Substitutions in an antibody Fv against SdhE

The Fv covers a mostly helical surface of the FAD assembly factor SdhE from Pseudomonadota, where hydrophobic side chains lie among charged and polar ones, along with part of the C-terminal tail. All structures and binding effects described here are predicted by computation, not measured.

Target sequence: MSEPSQSRFKRLLFRAHHMGSNENDILFGRFAARRLSSFTPEQLDRFELLLGQTDSDLFDWVTGKSPVPAEFDHDVMAMIRTFVQTEASVP

Starting Fv: VH: EVQLVQSGAEVKKPGASVKVSCKASGYNFTKYVIHWVRQAPGQGLEWIGYILAILNIRTYRRKFQGRVTMTADTSTSTVYMELSSLRSEDTAVYYCARGDDEIKHYFILAYWGQGTLVTVSS VL: DVQVTQSPSSLSASVGDRVTITCRSSQSIDDEDDYSSLSWYLHKPGKAPQLLIYEVSNRASGVPDRFSGSGSGTDFTLTISSLQPEDFATYYCQQSDFETSTFGQGTKVEIK

Folding the sequences together gives this model.
């Protein structure tokens, strides 16, 4: 794994724990800690773009309170939504 | 004014279960984790786990896995910690606690309940 | 399994003394990585624990400036520059990451 990928992984992990709301910090931080190391560069690109969205939009999309916009309706979003429904609550 | 108010003292026999409540007020209850920490007589503090009510996310210390269950009732802003198969070494004061808005690491505990003594004796 | 060891287990001191308590974590805490954290608490019998220092060196709200924290890597220190009567208590350090939390065994500060 190249230096840019590992350095990028650490930066995205940091950002996921510092989203700006407690629920998103826990949700996205927990997701990132468990999954991000297995992402391809393209999946990291998609995750990074999601982290740039507002906290309320992200929360509503990943919990199903609002429909996911077409531009974000991709594999990483599907992984996060599945994580929320299945793994997020597993101790 | 964040407040965490816990249920009263309990006396239990070995093998029973206990359910301690922690009622939250002064903040948006569902969006903060509530941790549980205990202190047995003559011992230090021991972290048990946490629950985030809005997503039902729960994390338990491995030694308690299988004996502890944390639940939340959003209509009463109350979390519960239930510990089963009680033993004498479970005698302790049990605390609920939460982090602070200004502290990003949600394991750092700024607000604490008053504590609930659980005594397990024959 | 993170281990956290405090030293000393207890000490006797007089009002006005400088008190130093140390905490050693088996897991190194990276200054540039906020994933792991080291904090300090005060605990008196019959009262809830009180957060004193968070993230190594930051005083919690309302904590007097005679309390200070320092350290890096695996070694951390809580210092009370001039002990006051209300400071006789048990002190705990806490190591945490976003997975678990471990408290030290405690340091009891008693009146000499």
């Amino acid at each position: 794994m190249s230096e840019p990928s590992q350095s990028r992984f650490k930066r995205l992990l940091f950002r996921a724990h510092h989203m700006g709301s407690n629920e998103n910090d826990i949700l996205f931080g927990r997701f990132a800690a468990r999954r991000l190391s297995s992402f391809t560069p393209e999946q990291l690109d998609r995750f990074e773009l999601l982290l740039g969205q507002t906290d309320s939009d992200l929360f509503d999309w990943v919990t199903g309170k609002s429909p996911v916009p077409a531009e974000f309706d991709h594999d990483v979003m599907a992984m996060i939504r599945t994580f929320v429904q299945t793994e997020a609550s597993v101790p | 004014e964040v407040q965490l108010v816990q249920s009263g003292a309990e006396v239990k026999k070995p093998g029973a279960s206990v359910k301690v409540s922690c009622k939250a007020s002064g903040y948006n209850f569902t969006k903060y984790v509530i941790h549980w920490v205990r202190q047995a007589p003559g011992q230090g503090l021991e972290w048990i786990g946490y629950i985030l009510a809005i997503l039902n996310i729960r994390t338990y210390r491995r030694k308690f896995q299988g004996r502890v269950t944390m639940t939340a009732d959003t209509s009463t802003s109350t979390v519960y910690m239930e510990l089963s198969s009680l033993r004498s070494e479970d005698t302790a004061v049990y605390y609920c606690a939460r982090g602070d808005d200004e502290i990003k690491h949600y394991f750092i505990l700024a607000y604490w309940g008053q504590g609930t003594l659980v005594t397990v004796s024959s | 399994d993170v281990q956290v060891t405090q030293s000393p287990s207890s000490l006797s001191a007089s009002v006005g003394d400088r008190v130093t308590i140390t905490c050693r974590s088996s897991q190194s805490i990276d200054d540039e990585d906020d994933y792991s954290s080291l904090s300090w608490y005060l605990h008196k019998p019959g009262k809830a624990p009180q957060l004193l220092i968070y993230e190594v060196s930051n005083r919690a709200s309302g904590v007097p400036d005679r309390f200070s924290g320092s350290g890096s890597g695996t070694d951390f220190t809580l210092t009370i520059s001039s002990l006051q009567p209300e400071d006789f208590a048990t002190y705990y350090c806490q190591q945490s990451d976003f997975e678990t939390s471990t408290f030290g065994q405690g340091t009891k500060v008693e009146i000499k």

Numbering is sequential along each chain and follows no antibody scheme. At the start, heavy CDR-H2 lies across target Ile26, Leu27, Arg30 and Phe59, heavy Lys31 pairs with target Glu23, and the light chain meets target Phe14 and His17. Each mutant is compared with the parent sequence, the best design up to that point.

Mutant 1. Heavy N56Q leaves predicted affinity about the same. Asparagine and the longer glutamine both only graze target Ser89 from CDR-H2, so the extra reach seems to offer little. The parent sequence stays.

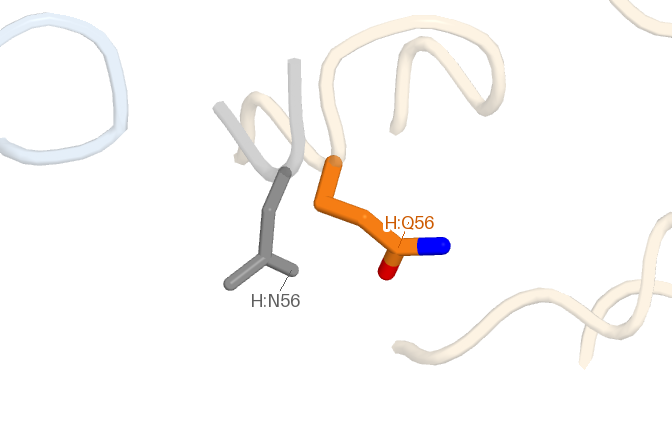
Heavy N56Q, with the old side chain gray and the new one orange; target residues, blue in other close-ups, are too distant to be drawn. Throughout, dashed lines are the polar contacts of just the one model drawn; the text goes by what most predictions agree on, which may be fewer bonds.

Mutant 2. Heavy T59Y performs much like the parent sequence in silico and is not kept. The CDR-H2 threonine hydrogen-bonds to target Arg30, whereas tyrosine hardly meets it. That bond may be dispensable, or new contacts with target Asn22 and Glu23 elsewhere may compensate.

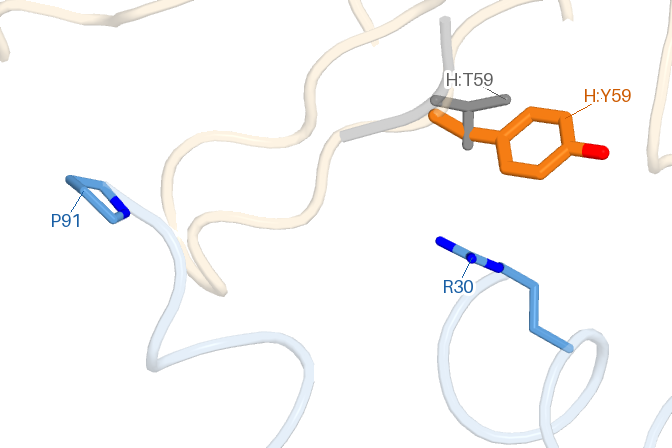
Heavy T59Y with target Arg30 and Pro91.

Mutant 3. Heavy K31R is expected neither to help nor to hurt. Both side chains rest against target Glu23 and form a salt bridge with it, suggesting that either positive group suits this CDR-H1 position. Lysine stays.

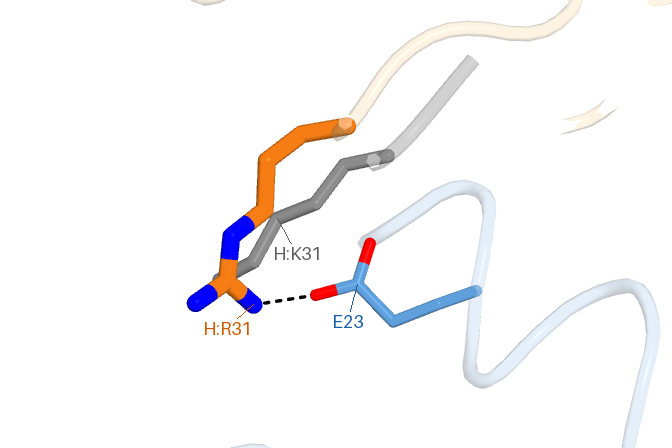
Heavy K31R beside target Glu23.

Mutant 4. With heavy L55G, predicted affinity holds roughly steady. The CDR-H2 leucine packs against target Leu27 and Phe59, while glycine only brushes the latter. A new salt bridge between light Glu99 and target Arg34 may offset the lost packing. Leucine is retained.

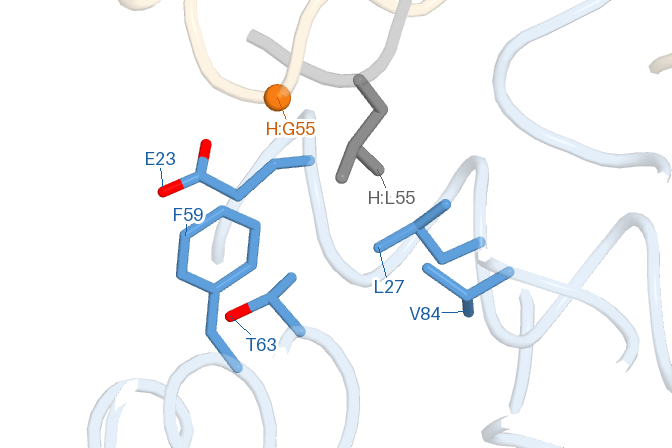
Heavy L55G with target Glu23, Leu27, Phe59, Thr63 and Val84.

Mutant 5. Heavy Y50N is predicted to bind about as tightly as the parent sequence, which stands. In CDR-H2, tyrosine's glancing contact with target Ile26 and Arg30 gives way to a hydrogen bond to that arginine. Heavy Arg58 meanwhile loses its backbone bond to the same residue, so the changes may cancel.

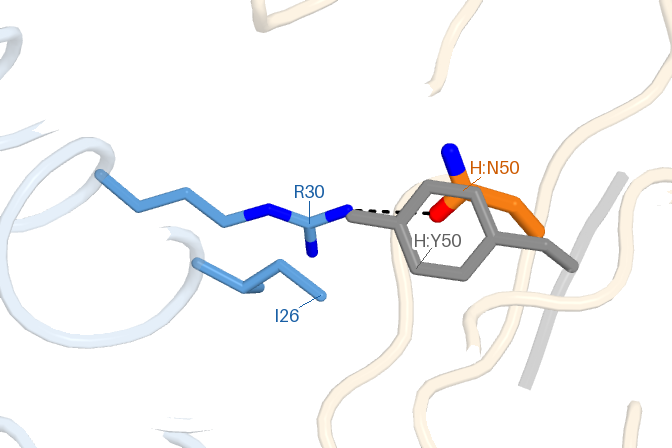
Heavy Y50N with target Ile26 and Arg30.

Mutant 6. Heavy R58P underperforms in silico and is dropped. The CDR-H2 arginine makes a backbone hydrogen bond to target Arg30 and also bonds to the main chain of target Ser89. The mutant cannot be placed reliably on the target, so its contacts offer no explanation. Proline's restricted backbone is one possible cause.

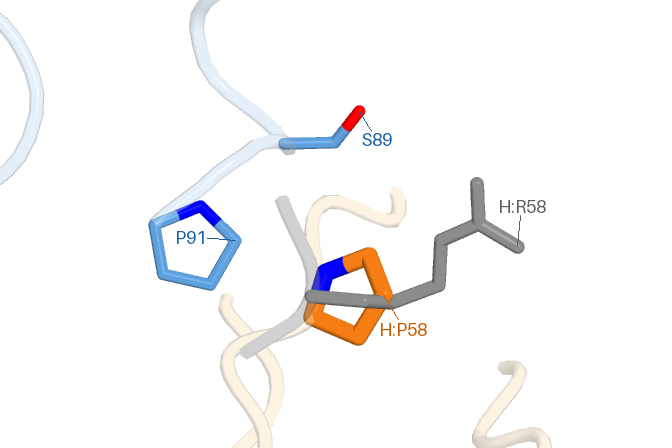
Heavy R58P with target Ser89 and Pro91.

Mutant 7. Light D33Y is predicted to boost binding. Aspartate has no lasting contact from this CDR-L1 position, but tyrosine lies against target Lys10, Arg11 and Phe14. A large neutral side chain probably suits the patch because the hydrocarbon stems of lysine and arginine, like the phenyl ring, offer surface to bury. This mutant becomes the parent sequence.

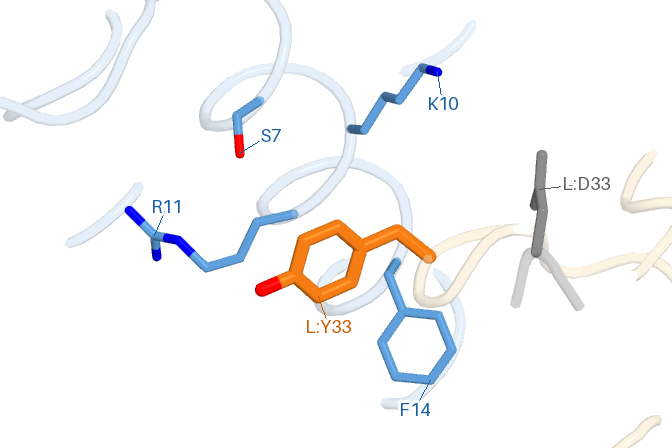
Light D33Y with target Ser7, Lys10, Arg11 and Phe14.

Mutant 8. Light Y33M makes little difference to predicted affinity. Methionine keeps the packing against target Lys10 but not against Arg11 or Phe14. An aromatic ring therefore seems optional, and reaching the lysine or simply removing aspartate may matter more. Tyrosine carries forward.

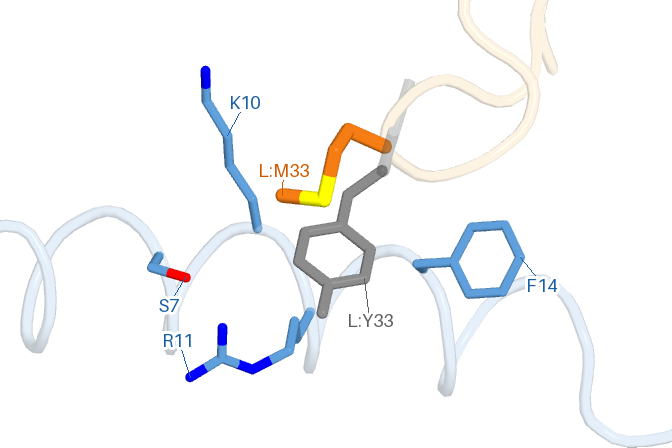
Light Y33M with target Ser7, Lys10, Arg11 and Phe14.

Mutant 9. With heavy G99N, predicted affinity rises. The CDR-H3 glycine has no steady partner, whereas asparagine hydrogen-bonds to target Asn22, which also gains a backbone bond from heavy Lys31. Amides both donate and accept hydrogen bonds, and this pairing plausibly outweighs the bonds lost at heavy Val33 and Thr59. The substitution joins the parent sequence.

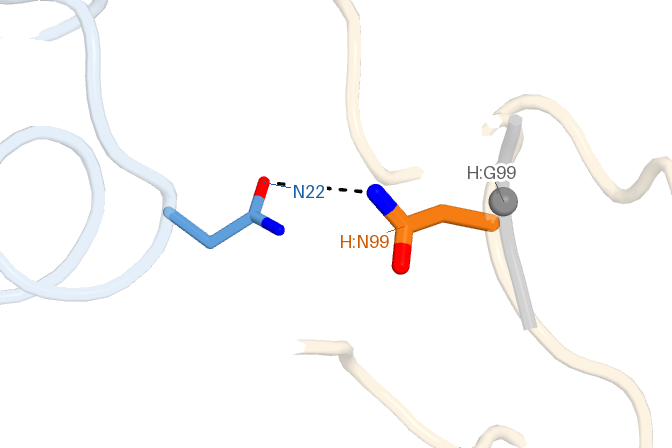
Heavy G99N beside target Asn22.

Mutant 10. Heavy K31N, heavy R58Y and light D34L together are predicted to diminish binding and are discarded. Heavy Asn31 lacks the salt bridge to target Glu23, and heavy Tyr58 trades target Arg30 and Pro91 for Ser89. Light Leu34 loses aspartate's faint contact with target Phe14, while neighbouring light Tyr33 leaves target Arg11 and Phe14. No single substitution can be blamed.

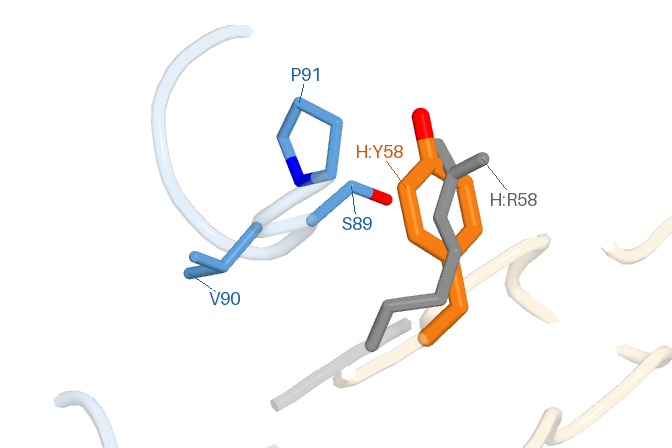
Heavy R58Y with target Ser89, Val90 and Pro91.

Mutant 11. The combination of heavy V33P, heavy R58L and light F98Y outperforms the parent sequence in silico and replaces it. In CDR-H1, proline packs against target Asn22 and Ile26, which valine only skims. Heavy Leu58 preserves arginine's contacts with target Arg30 and Pro91. In CDR-L3, tyrosine keeps the packing against target His17 and His18 and adds a hydrogen bond to the latter. Closer packing and the new bond may both contribute, but this mutant does not separate them.

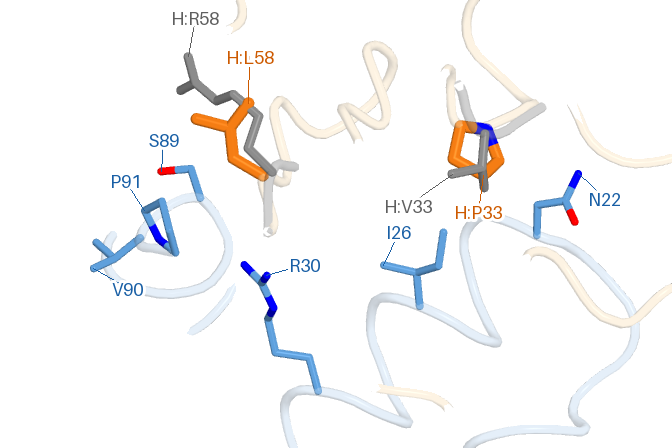
Heavy R58L and V33P with target Asn22, Ile26, Arg30 and Ser89 to Pro91.

Mutant 12. Heavy P33G is predicted to bind far more weakly. Glycine holds none of proline's contacts with target Asn22 and Ile26. The compact ring probably fits this spot more closely than valine and may stiffen the loop, while glycine supplies neither bulk nor rigidity. Proline stays.

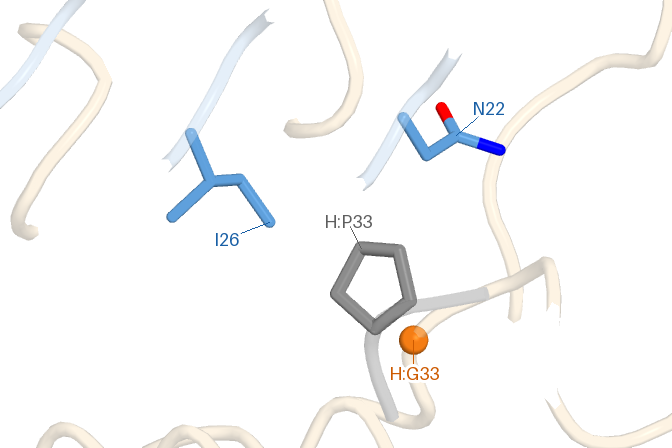
Heavy P33G with target Asn22 and Ile26.

Mutant 13. Heavy K31N, heavy L58R and light Y98M leave predicted binding essentially level and are not adopted. Heavy Asn31 replaces the salt bridge to target Glu23 with a hydrogen bond. Heavy Arg58 keeps the backbone bond to target Arg30 but loses Pro91, and light Met98 keeps target His17 but loses His18. This tolerance hints that heavy Pro33 supplies much of the gain in mutant 11.

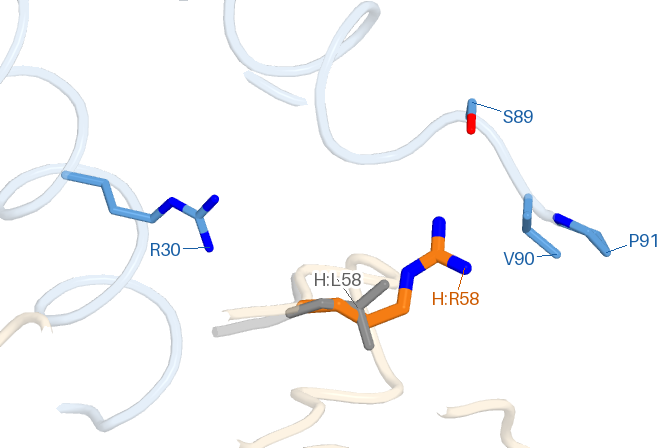
Heavy L58R with target Arg30, Ser89, Val90 and Pro91.

Mutant 14. Heavy Y32H, L58P and I108V are jointly expected to hurt, and none is kept. In CDR-H1, histidine turns a marginal contact with target Asn22 into a hydrogen bond. Proline retains leucine's contacts, and heavy position 108 in CDR-H3 has no steady partner either way. The contacts explain little, although heavy Ile57 loses target Leu27. Mutant 6 makes the proline a suspect.

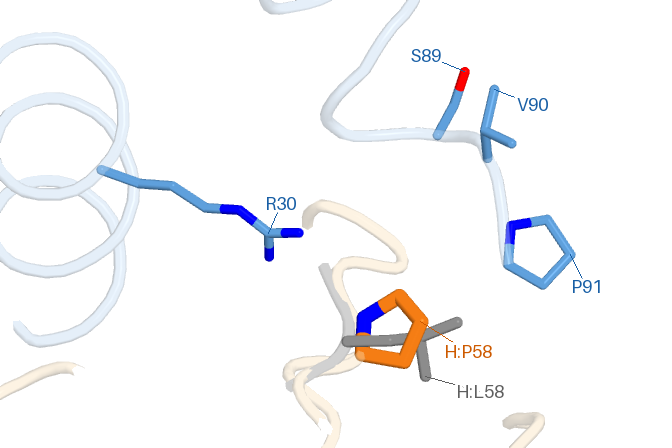
Heavy L58P with target Arg30, Ser89, Val90 and Pro91.

Mutant 15. With heavy L55T, predicted affinity falls, so leucine remains. The shorter, more polar threonine still meets target Phe59 but no longer Leu27. Lost packing alone is an incomplete explanation, since glycine is tolerated in mutant 4. A hydroxyl or a branch near the backbone may fit poorly here, or the different parent sequence may matter.

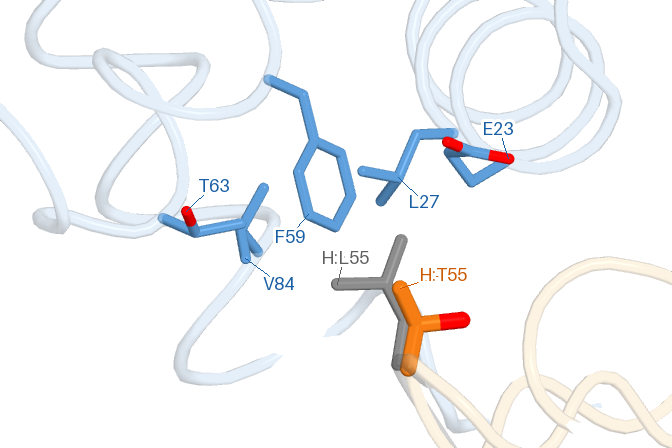
Heavy L55T with target Glu23, Leu27, Phe59, Thr63 and Val84.

Mutant 16. Light Y98H roughly matches the parent sequence in silico. Histidine rests against target His17 but gives up tyrosine's packing and hydrogen bond with His18, which again appear dispensable. Tyrosine stays.

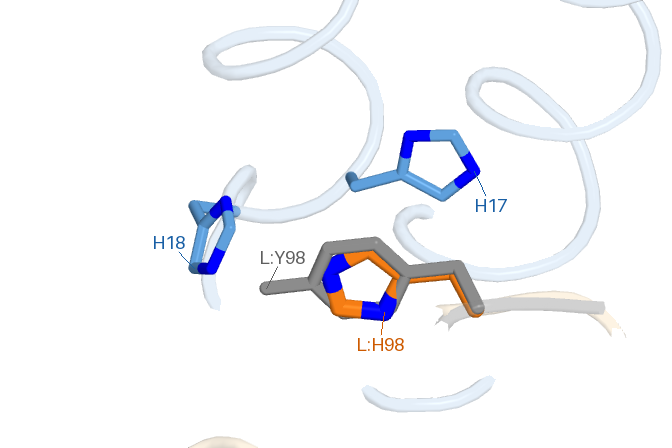
Light Y98H with target His17 and His18.

Mutant 17. Heavy L58K, heavy F107L and light Y98F have no clear effect on predicted affinity, and the parent sequence stands. Heavy Lys58 keeps the backbone bond to target Arg30 without leucine's packing against Pro91. Neither residue at heavy position 107 in CDR-H3 steadily engages the target. Light Phe98 keeps target His17 and exchanges His18 for Leu13 and Phe14, perhaps an even trade.

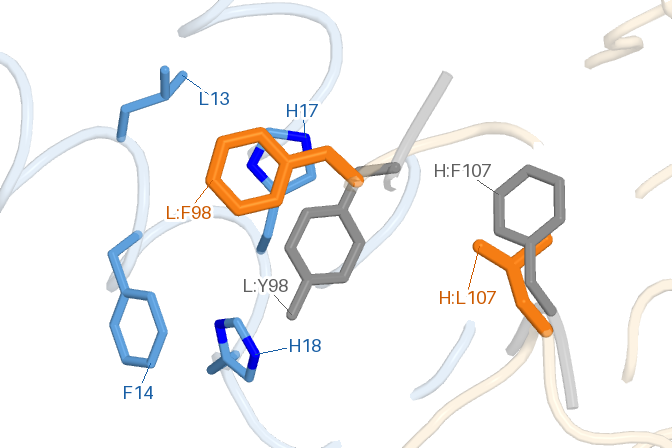
Light Y98F and heavy F107L with target Leu13, Phe14, His17 and His18.

The best design overall is mutant 11, which is predicted to bind far more tightly than the starting Fv. It carries heavy V33P, R58L and G99N with light D33Y and F98Y.

Final Fv: VH: EVQLVQSGAEVKKPGASVKVSCKASGYNFTKYPIHWVRQAPGQGLEWIGYILAILNILTYRRKFQGRVTMTADTSTSTVYMELSSLRSEDTAVYYCARNDDEIKHYFILAYWGQGTLVTVSS VL: DVQVTQSPSSLSASVGDRVTITCRSSQSIDDEYDYSSLSWYLHKPGKAPQLLIYEVSNRASGVPDRFSGSGSGTDFTLTISSLQPEDFATYYCQQSDYETSTFGQGTKVEIK

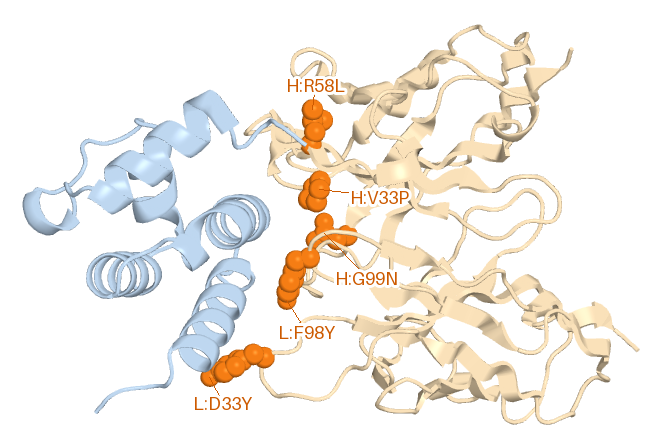
The final complex, with the target pale blue, the binder pale orange and side chains that differ from the start as orange spheres.

Against this target, the predictions favor a close fit around target Asn22 and Ile26, with proline at heavy 33 for packing and asparagine at heavy 99 for hydrogen bonding. They also favor a large neutral side chain, tyrosine or methionine, at light 33 against target Lys10. Hydrophobic heavy Leu52, Ile54, Leu55 and Ile57 cover the patch formed by target Ile26, Leu27 and Phe59.

Other positions appear more forgiving. Lysine or arginine at heavy 31 pairs with target Glu23, leucine, arginine or lysine at heavy 58 preserves the backbone bond to target Arg30, and several bulky residues at light 98 cover target His17. The predictions argue most strongly against glycine at heavy 33, and also against threonine at heavy 55, proline at heavy 58, glycine at heavy 99 and aspartate at light 33.